Side-chain substitutions in a nanobody directed at a STAS/SEC14 domain-containing protein

The surface covered by the binder comprised a loop near the target's N-terminus, the strand region that follows it, and a helix with its adjoining loop. The target was a STAS/SEC14 domain-containing protein from Bacteroidota, possibly a single domain of it, and the binder was a 126-residue nanobody, numbered here sequentially. All structures and effects on binding were computed, and are best read as plausible estimates rather than measurements.

Target sequence: MKNNLLYKIKKDSKGDYLYIKSDDIITLESKINLLESFKNNKALPRNLRIFDSAGSSKLSFTLSGVRELMKKATEVTEEFDSIKYAIILNTALYVAYVIFAETITANSKFSIKVFSTLKAAKIWLEK

Starting nanobody sequence: QVQLVESGGGLVQAGGSLRLSCAASGRSIRLFGMGWFRQAPGKEREIVGAIRLADDKTYYADSVRGRVTISRDYAQNTVYLQMNSLKPEDTAVYYCAATSWYYDNVPTEPEEYEYWGQGTQVTVSS

Backbone model:
């Protein structure tokens, strides 16, 4: 039986947060499965903080896929008080994808932001 | 950052029962997947059973299915392995293990576990 690794629960001075090490190629299916999995773990904090280390990863989907993904993210967030999703990306095209995601979720409890450094992402997650 | 201490091992007659305990300290077991492994002399460490505490999903190895049950007590931060109808083949050192990685199913491989107890000897006489 093959188990898919989804995330690691880590702790900082503010409590528990999720660490995600993204693969070299990120599929829409993998991110949908990740988001859906948050509903299945009742031990997760209701103010969920997520650090996704994507780096130079490639996205295998388009802006229409980003829209679908953000629809799922806002749906999942209904079971939480808030979700903050910090993603480290170095690729200009995919930075634009995350800015689009931020725009279409601006009125929801789901927040996503892109960062180029670990330090900046952690500062935002600790606010 | 979590420490695990097993207890409850010992000598038992075939057909008897034992309950092993795994007391955790440092962090709540709610944040972990927990597993029981065993290692007989000259053999590799093998899964006995495991539980994903987020939703109490369990796995039991075929060799023990129907004879073991994993339970937990959050107030004592402890996981238990109830073993019934014990056989001489169950003789081994039993280890409790924990992982902070969350999987879409219950992890069954030793490499998936980060924290390990010292082990407790179970000996089943014929």
């Amino acid at each position: 039986m093959k188990n898919n690794l989804l995330y690691k629960i880590k702790k900082d001075s503010k409590g528990d947060y999720l660490y995600i090490k993204s693969d070299d190629i990120i599929t829409l299916e993998s991110k949908i499965n990740l988001l859906e999995s948050f509903k299945n773990n009742k031990a997760l904090p209701r103010n969920l903080r997520i650090f996704d280390s994507a780096g130079s990863s490639k996205l295998s989907f388009t802006l229409s896929g980003v829209r679908e993904l953000m629809k799922k993210a806002t749906e999942v967030t209904e079971e939480f008080d808030s979700i903050k999703y910090a993603i480290i990306l170095n690729t200009a095209l995919y930075v634009a994808y995350v800015i689009f995601a931020e725009t279409i979720t601006a009125n929801s409890k789901f927040s996503i932001k892109v960062f180029s450094t670990l330090k900046a992402a952690k500062i935002w997650l600790e606010k | 950052q979590v420490q695990l201490v097993e207890s409850g091992g010992g000598l038992v007659q075939a057909g008897g029962s034992l309950r092993l305990s795994c007391a955790a300290s440092g962090r709540s077991i709610r944040l972990f997947g927990m597993g029981w492994f065993r290692q007989a002399p000259g053999k590799e460490r093998e899964i006995v059973g495991a539980i994903r505490l987020a939703d109490d999903k369990t796995y039991y190895a075929d060799s023990v299915r129907g004879r073991v049950t994993i339970s937990r007590d959050y107030a004592q931060n402890t996981v238990y392995l109830q073993m019934n109808s014990l056989k001489p083949e169950d003789t081994a050192v039993y280890y409790c293990a924990a992982t902070s990685w969350y999987y879409d199913n219950v992890p069954t491989e030793p490499e998936e576990y980060e924290y390990w107890g010292q082990g407790t000897q179970v000996t089943v006489s014929s």

The starting nanobody, which could not be placed on the target with confidence, served as the working design. Each candidate was built from the working design and compared with it.

The first candidate carried Glu114Tyr in CDR3, where the glutamate had no assignable contacts. This variant was predicted to be a weaker binder and was set aside. Its placement was also uncertain, so the structures offered no explanation.

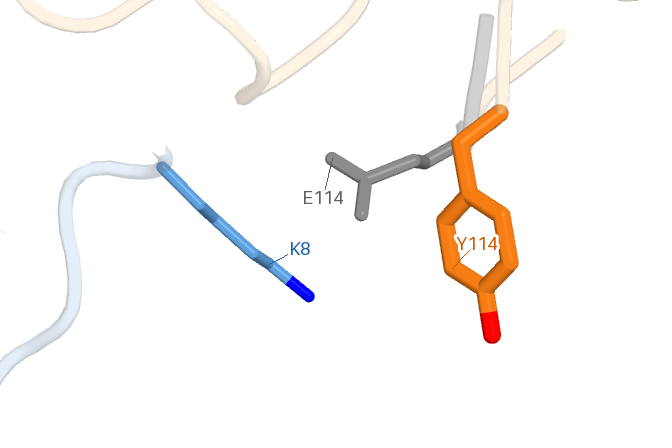
Glu114Tyr near target Lys8, with the old side chain in gray, the new one in orange and the target in blue. Dashes in these pictures mark polar contacts in a single prediction; only those that persist from model to model count as bonds in the text.

Asp104Leu altered another CDR3 residue without a known partner. It probably left the nanobody binding more tightly in the model, and it was carried forward. The complex now had a defined arrangement, with Leu104 hydrogen-bonded backbone to backbone with target Asn4 and resting against Asn4, Leu6 and Asn33. Removing a negative charge from beside this uncharged patch may have eased the loop's approach.

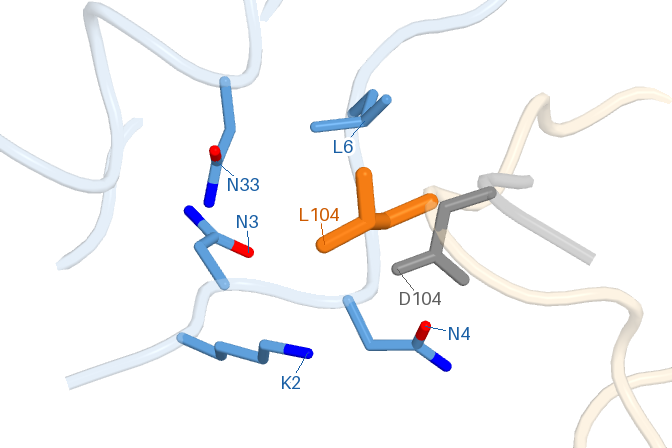
Asp104Leu with target Lys2, Asn3, Asn4, Leu6 and Asn33.

In CDR1, Phe32Leu replaced a ring that made no consistent contact with the target. The likely effect was that predicted binding became neither stronger nor weaker, and Phe32 was retained. Leucine also found no partner, which may explain the indifference, although binder Arg27 gained a hydrogen bond to the backbone of target Ile9.

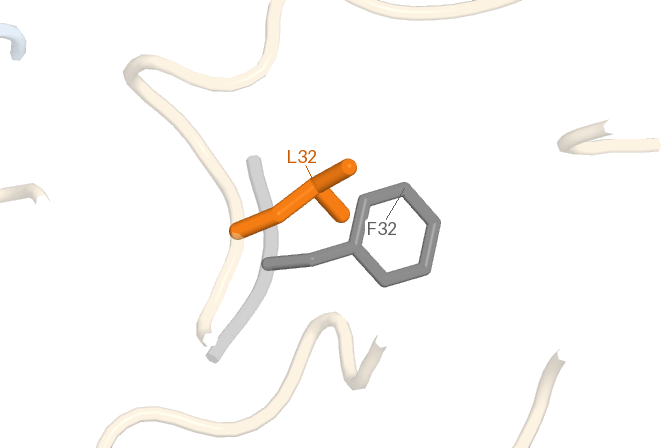
Phe32Leu, with no target residue near enough to be drawn.

Leu104Lys placed a positive charge where leucine had met target Asn4, Leu6 and Asn33. The variant was essentially no different from the working design in predicted binding, so leucine stayed. Lysine preserved the backbone bond and packing with Asn4 but lost the other partners, while binder Arg27 came close to the similarly charged target Lys11. Packing on Leu6 and Asn33 therefore seemed dispensable.

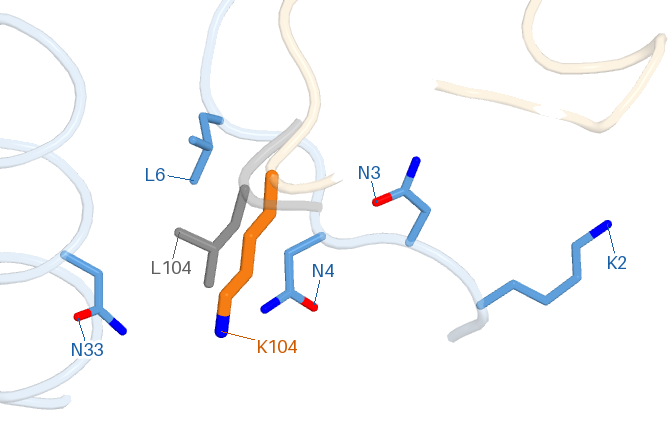
Leu104Lys with target Lys2, Asn3, Asn4, Leu6 and Asn33.

Ile29Val shortened a CDR1 side chain that had no persistent contact with the target. The model suggested that this left the nanobody binding far more tightly, and the candidate became the working design. Valine made no lasting contact either, but binder Arg30 now lay against target Ile9 and formed a salt bridge with Asp16, and binder Phe32 reached Tyr7. Binder Ser100 ceased to pack on Lys8. The benefit was presumably indirect, with the smaller residue letting CDR1 settle differently.

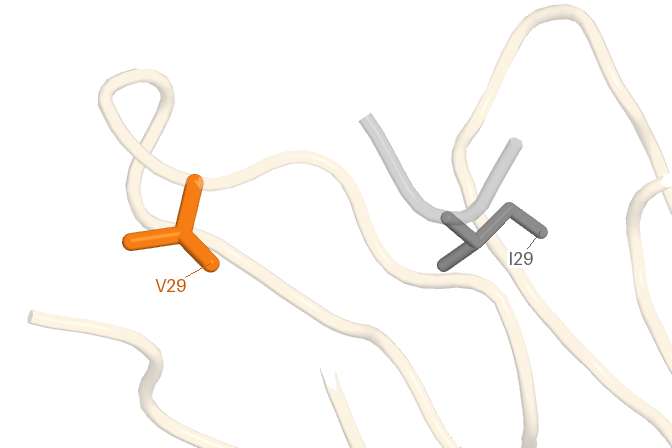
Ile29Val, with the old binder superposed on the new pose and no target residue within drawing range.

Arg30Lys exchanged the basic residue that engaged target Ile9 and Asp16. Its predicted effect was to leave binding about where it was, and arginine was kept. Lysine still leaned on Ile9 but formed no salt bridge, suggesting that this charge pair added little.

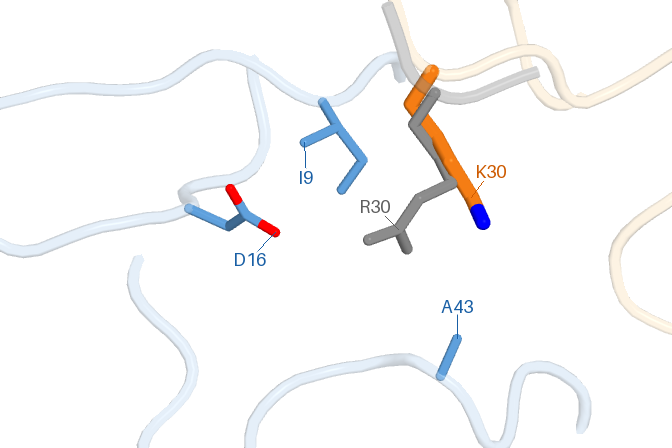
Arg30Lys with target Ile9, Asp16 and Ala43.

The next candidate combined Tyr102Val and Glu114Trp in CDR3. Tyr102 had packed on target Leu6 and Tyr7 and hydrogen-bonded to their backbone through its own, while Glu114 had formed a salt bridge with Lys8. The double variant was predicted to be a far weaker binder and was discarded. It could no longer be positioned reliably. Losing either the ring or the acid might have contributed, but their effects could not be separated.

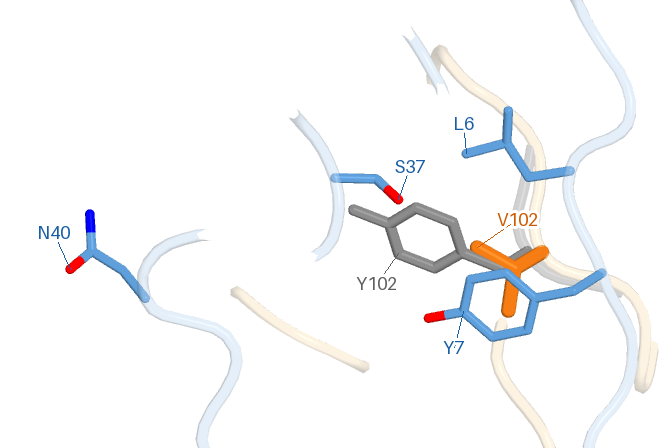
Tyr102Val, one of the paired substitutions, with target Leu6, Tyr7, Ser37 and Asn40.

Glu114Arg reversed the charge of the residue paired with target Lys8. By prediction, it left the nanobody binding much less tightly, and it was rejected. Arginine found no stable partner, binder Ser100 lost its hydrogen bond to Lys8, and binder Trp101 left Tyr7 and Tyr19. CDR1 gained contacts with target Ala43 and Pro45. Replacing attraction to Lys8 with repulsion probably shifted the binder.

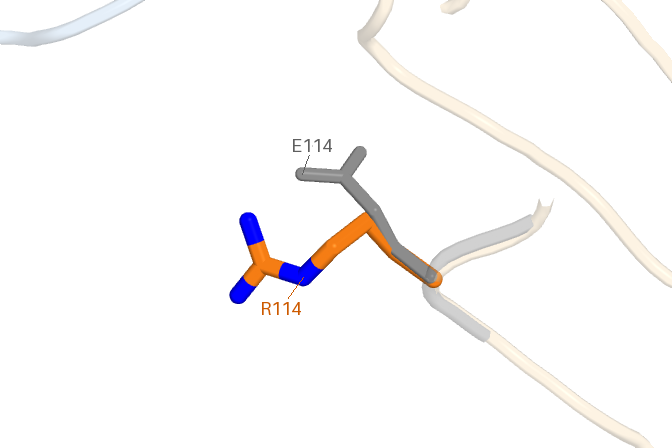
Glu114Arg, with the old binder overlaid on the new pose and no target residue close enough to show.

Thr99Pro changed a CDR3 residue that did not consistently touch the target. The computed effect was that binding became far weaker, so threonine remained. Proline made no lasting contact, yet binder Ser100 and Glu114 both lost their polar interactions with target Lys8. Because proline restricts the backbone and lacks an amide hydrogen, it may have distorted the base of the loop.

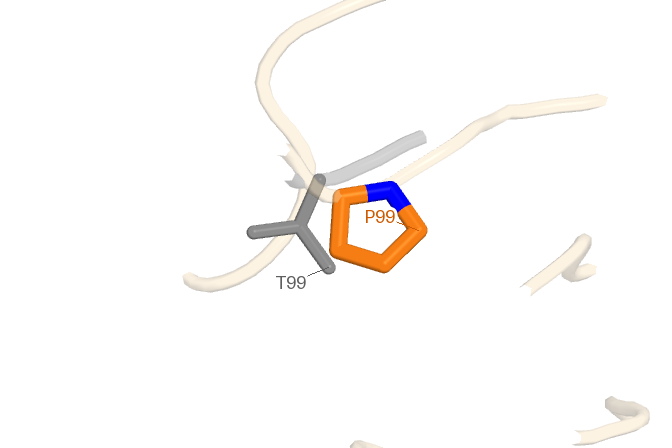
Thr99Pro, with no target residue near enough to appear.

Trp101Tyr substituted a smaller ring for the CDR3 indole that lay against target Leu5, Tyr7, Lys8 and Tyr19. This variant was modelled as a much weaker binder and was not adopted. Tyrosine retained only Leu5 and Lys8, the salt bridge from binder Glu114 disappeared, and binder Arg30 left Ile9. The phenol may have fitted poorly enough to unsettle its neighbours.

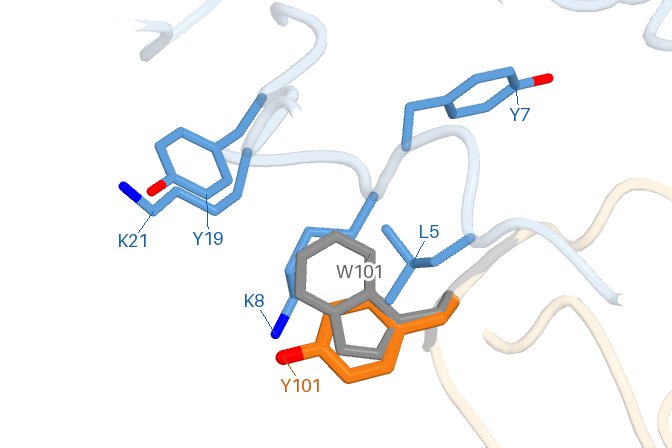
Trp101Tyr with target Leu5, Tyr7, Lys8, Tyr19 and Lys21.

Leu104Val shortened the side chain beside target Asn4, Leu6 and Asn33. It probably left the nanobody binding less tightly in the model, and leucine again stayed. Valine kept the backbone bond and lost only Asn33. Since lysine had earlier lost that contact without penalty, valine's branching next to the backbone seemed a likelier cause.

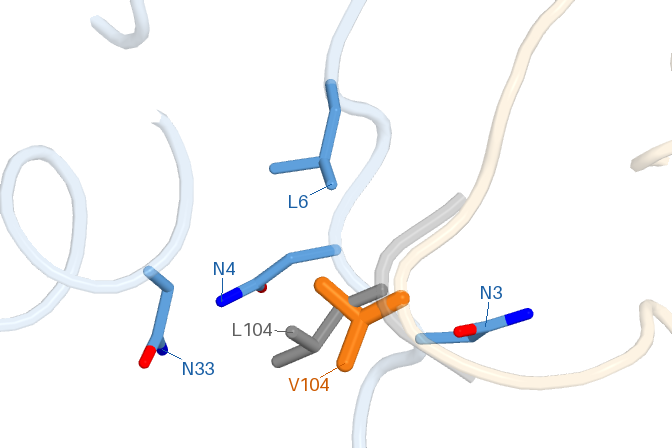
Leu104Val with target Asn3, Asn4, Leu6 and Asn33.

Tyr103Lys replaced the CDR3 ring resting on target Asn3 and Leu5. The expected effect was that binding became far weaker, and the working design was unchanged. Lysine touched Asn4 instead, binder Leu104 stopped packing on that residue, and binder Asn105 and Glu112 lost their hydrogen bonds to Asn3. The flat ring had apparently held the target's N-terminal loop in a way that a flexible, charged chain could not.

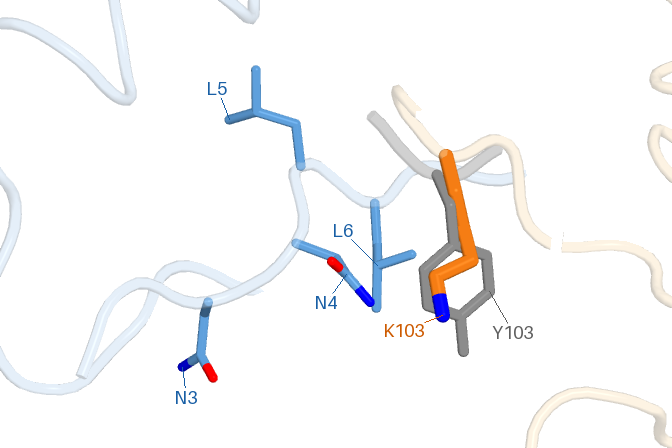
Tyr103Lys with target Asn3, Asn4, Leu5 and Leu6.

Tyr102Gly removed the side chain that covered target Leu6 and Tyr7. The variant was a weaker binder by prediction and was set aside. The backbone hydrogen bonds survived, but the local packing vanished, as did that of binder Arg30 on Ile9 and Leu104 on Leu6. The ring thus appeared to reinforce a backbone pairing that could form without it.

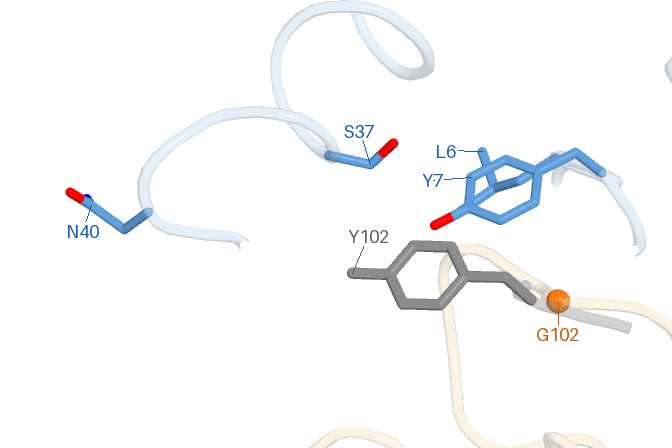
Tyr102Gly with target Leu6, Tyr7, Ser37 and Asn40.

In CDR2, Arg52Leu altered a residue with no regular target partner. It was predicted to leave the nanobody binding far less tightly, and arginine was retained. No reliable placement emerged. The contacts did not explain this, although arginine might have supported the binder's own loops.

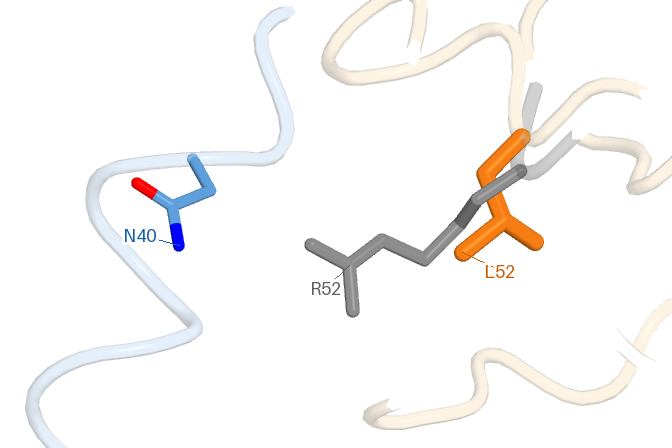
Arg52Leu with target Asn40.

Another candidate paired Phe32Leu with Trp101Leu. Phe32 by then packed on target Tyr7 and Ile9, and Trp101 on Leu5, Tyr7, Lys8 and Tyr19. The likely effect was that predicted binding became stronger, and both substitutions were carried forward. Leu32 kept its predecessor's partners, whereas Leu101 kept Leu5 and Lys8. Binder Arg30 gained packing and a hydrogen bond at target Ala43, and binder Ala54 traded packing on Asn41 for a backbone bond with Lys42. The Ser100 hydrogen bond to Lys8 and the packing of Leu104 on Asn4 were lost.

Smaller side chains may together have let CDR1 and CDR2 approach this target loop, but neither substitution could be credited alone, as Phe32Leu had been tested singly only before Ile29Val. Leu101 lacked the same contacts as Tyr101, yet here the Glu114 salt bridge survived, so missing Tyr7 and Tyr19 was probably not the whole reason for the tyrosine result.

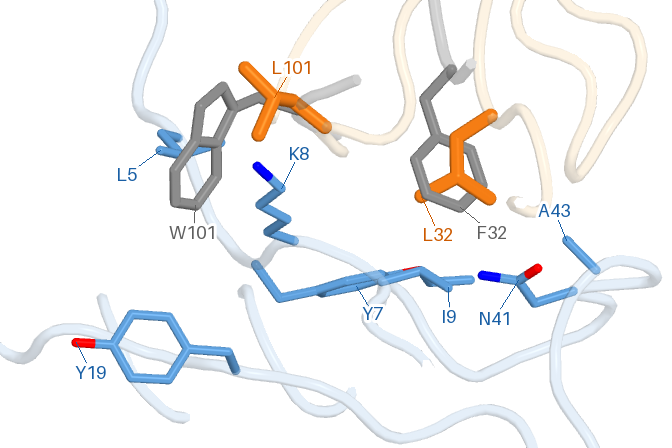
Trp101Leu and Phe32Leu with target Leu5, Tyr7, Lys8, Ile9, Tyr19, Asn41 and Ala43.

This candidate, containing Ile29Val, Phe32Leu, Trp101Leu and Asp104Leu, was the best overall. Its interface was modelled with confidence, and its predicted binding far exceeded that of the starting nanobody.

Final nanobody sequence: QVQLVESGGGLVQAGGSLRLSCAASGRSVRLLGMGWFRQAPGKEREIVGAIRLADDKTYYADSVRGRVTISRDYAQNTVYLQMNSLKPEDTAVYYCAATSLYYLNVPTEPEEYEYWGQGTQVTVSS

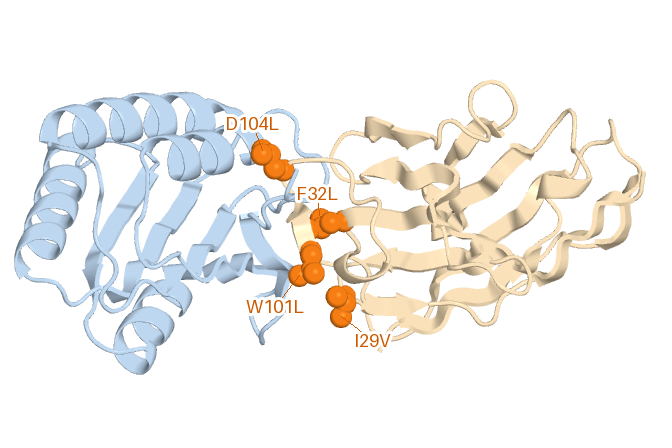
The whole final complex, with the target in pale blue, the binder in pale orange and side chains differing from the start as orange spheres.

Taken together, the predictions favored a CDR3 that ran along target residues Asn3 to Ile9, secured by backbone hydrogen bonds from binder positions 100, 102, 104 and 105. They favored tyrosines at 102 and 103, glutamate at 114 opposite target Lys8, and leucine or lysine at 104. In CDR1 they favored valine at 29 and either arginine or lysine at 30 against target Ile9, with leucine at 32 accompanying leucine at 101. Binder Ala54, Asp56 and framework Tyr74 engaged target Lys42, and Glu112 bonded to Asn3, although these positions were never varied.

The choices to avoid, according to the predictions, were aspartate or valine at 104, tyrosine at 101, glycine at 102, lysine at 103 and replacements of the acid at 114. Proline at 99 and leucine at 52 were also strongly disfavored, indicating that residues without direct target contacts could matter as much as those in the interface.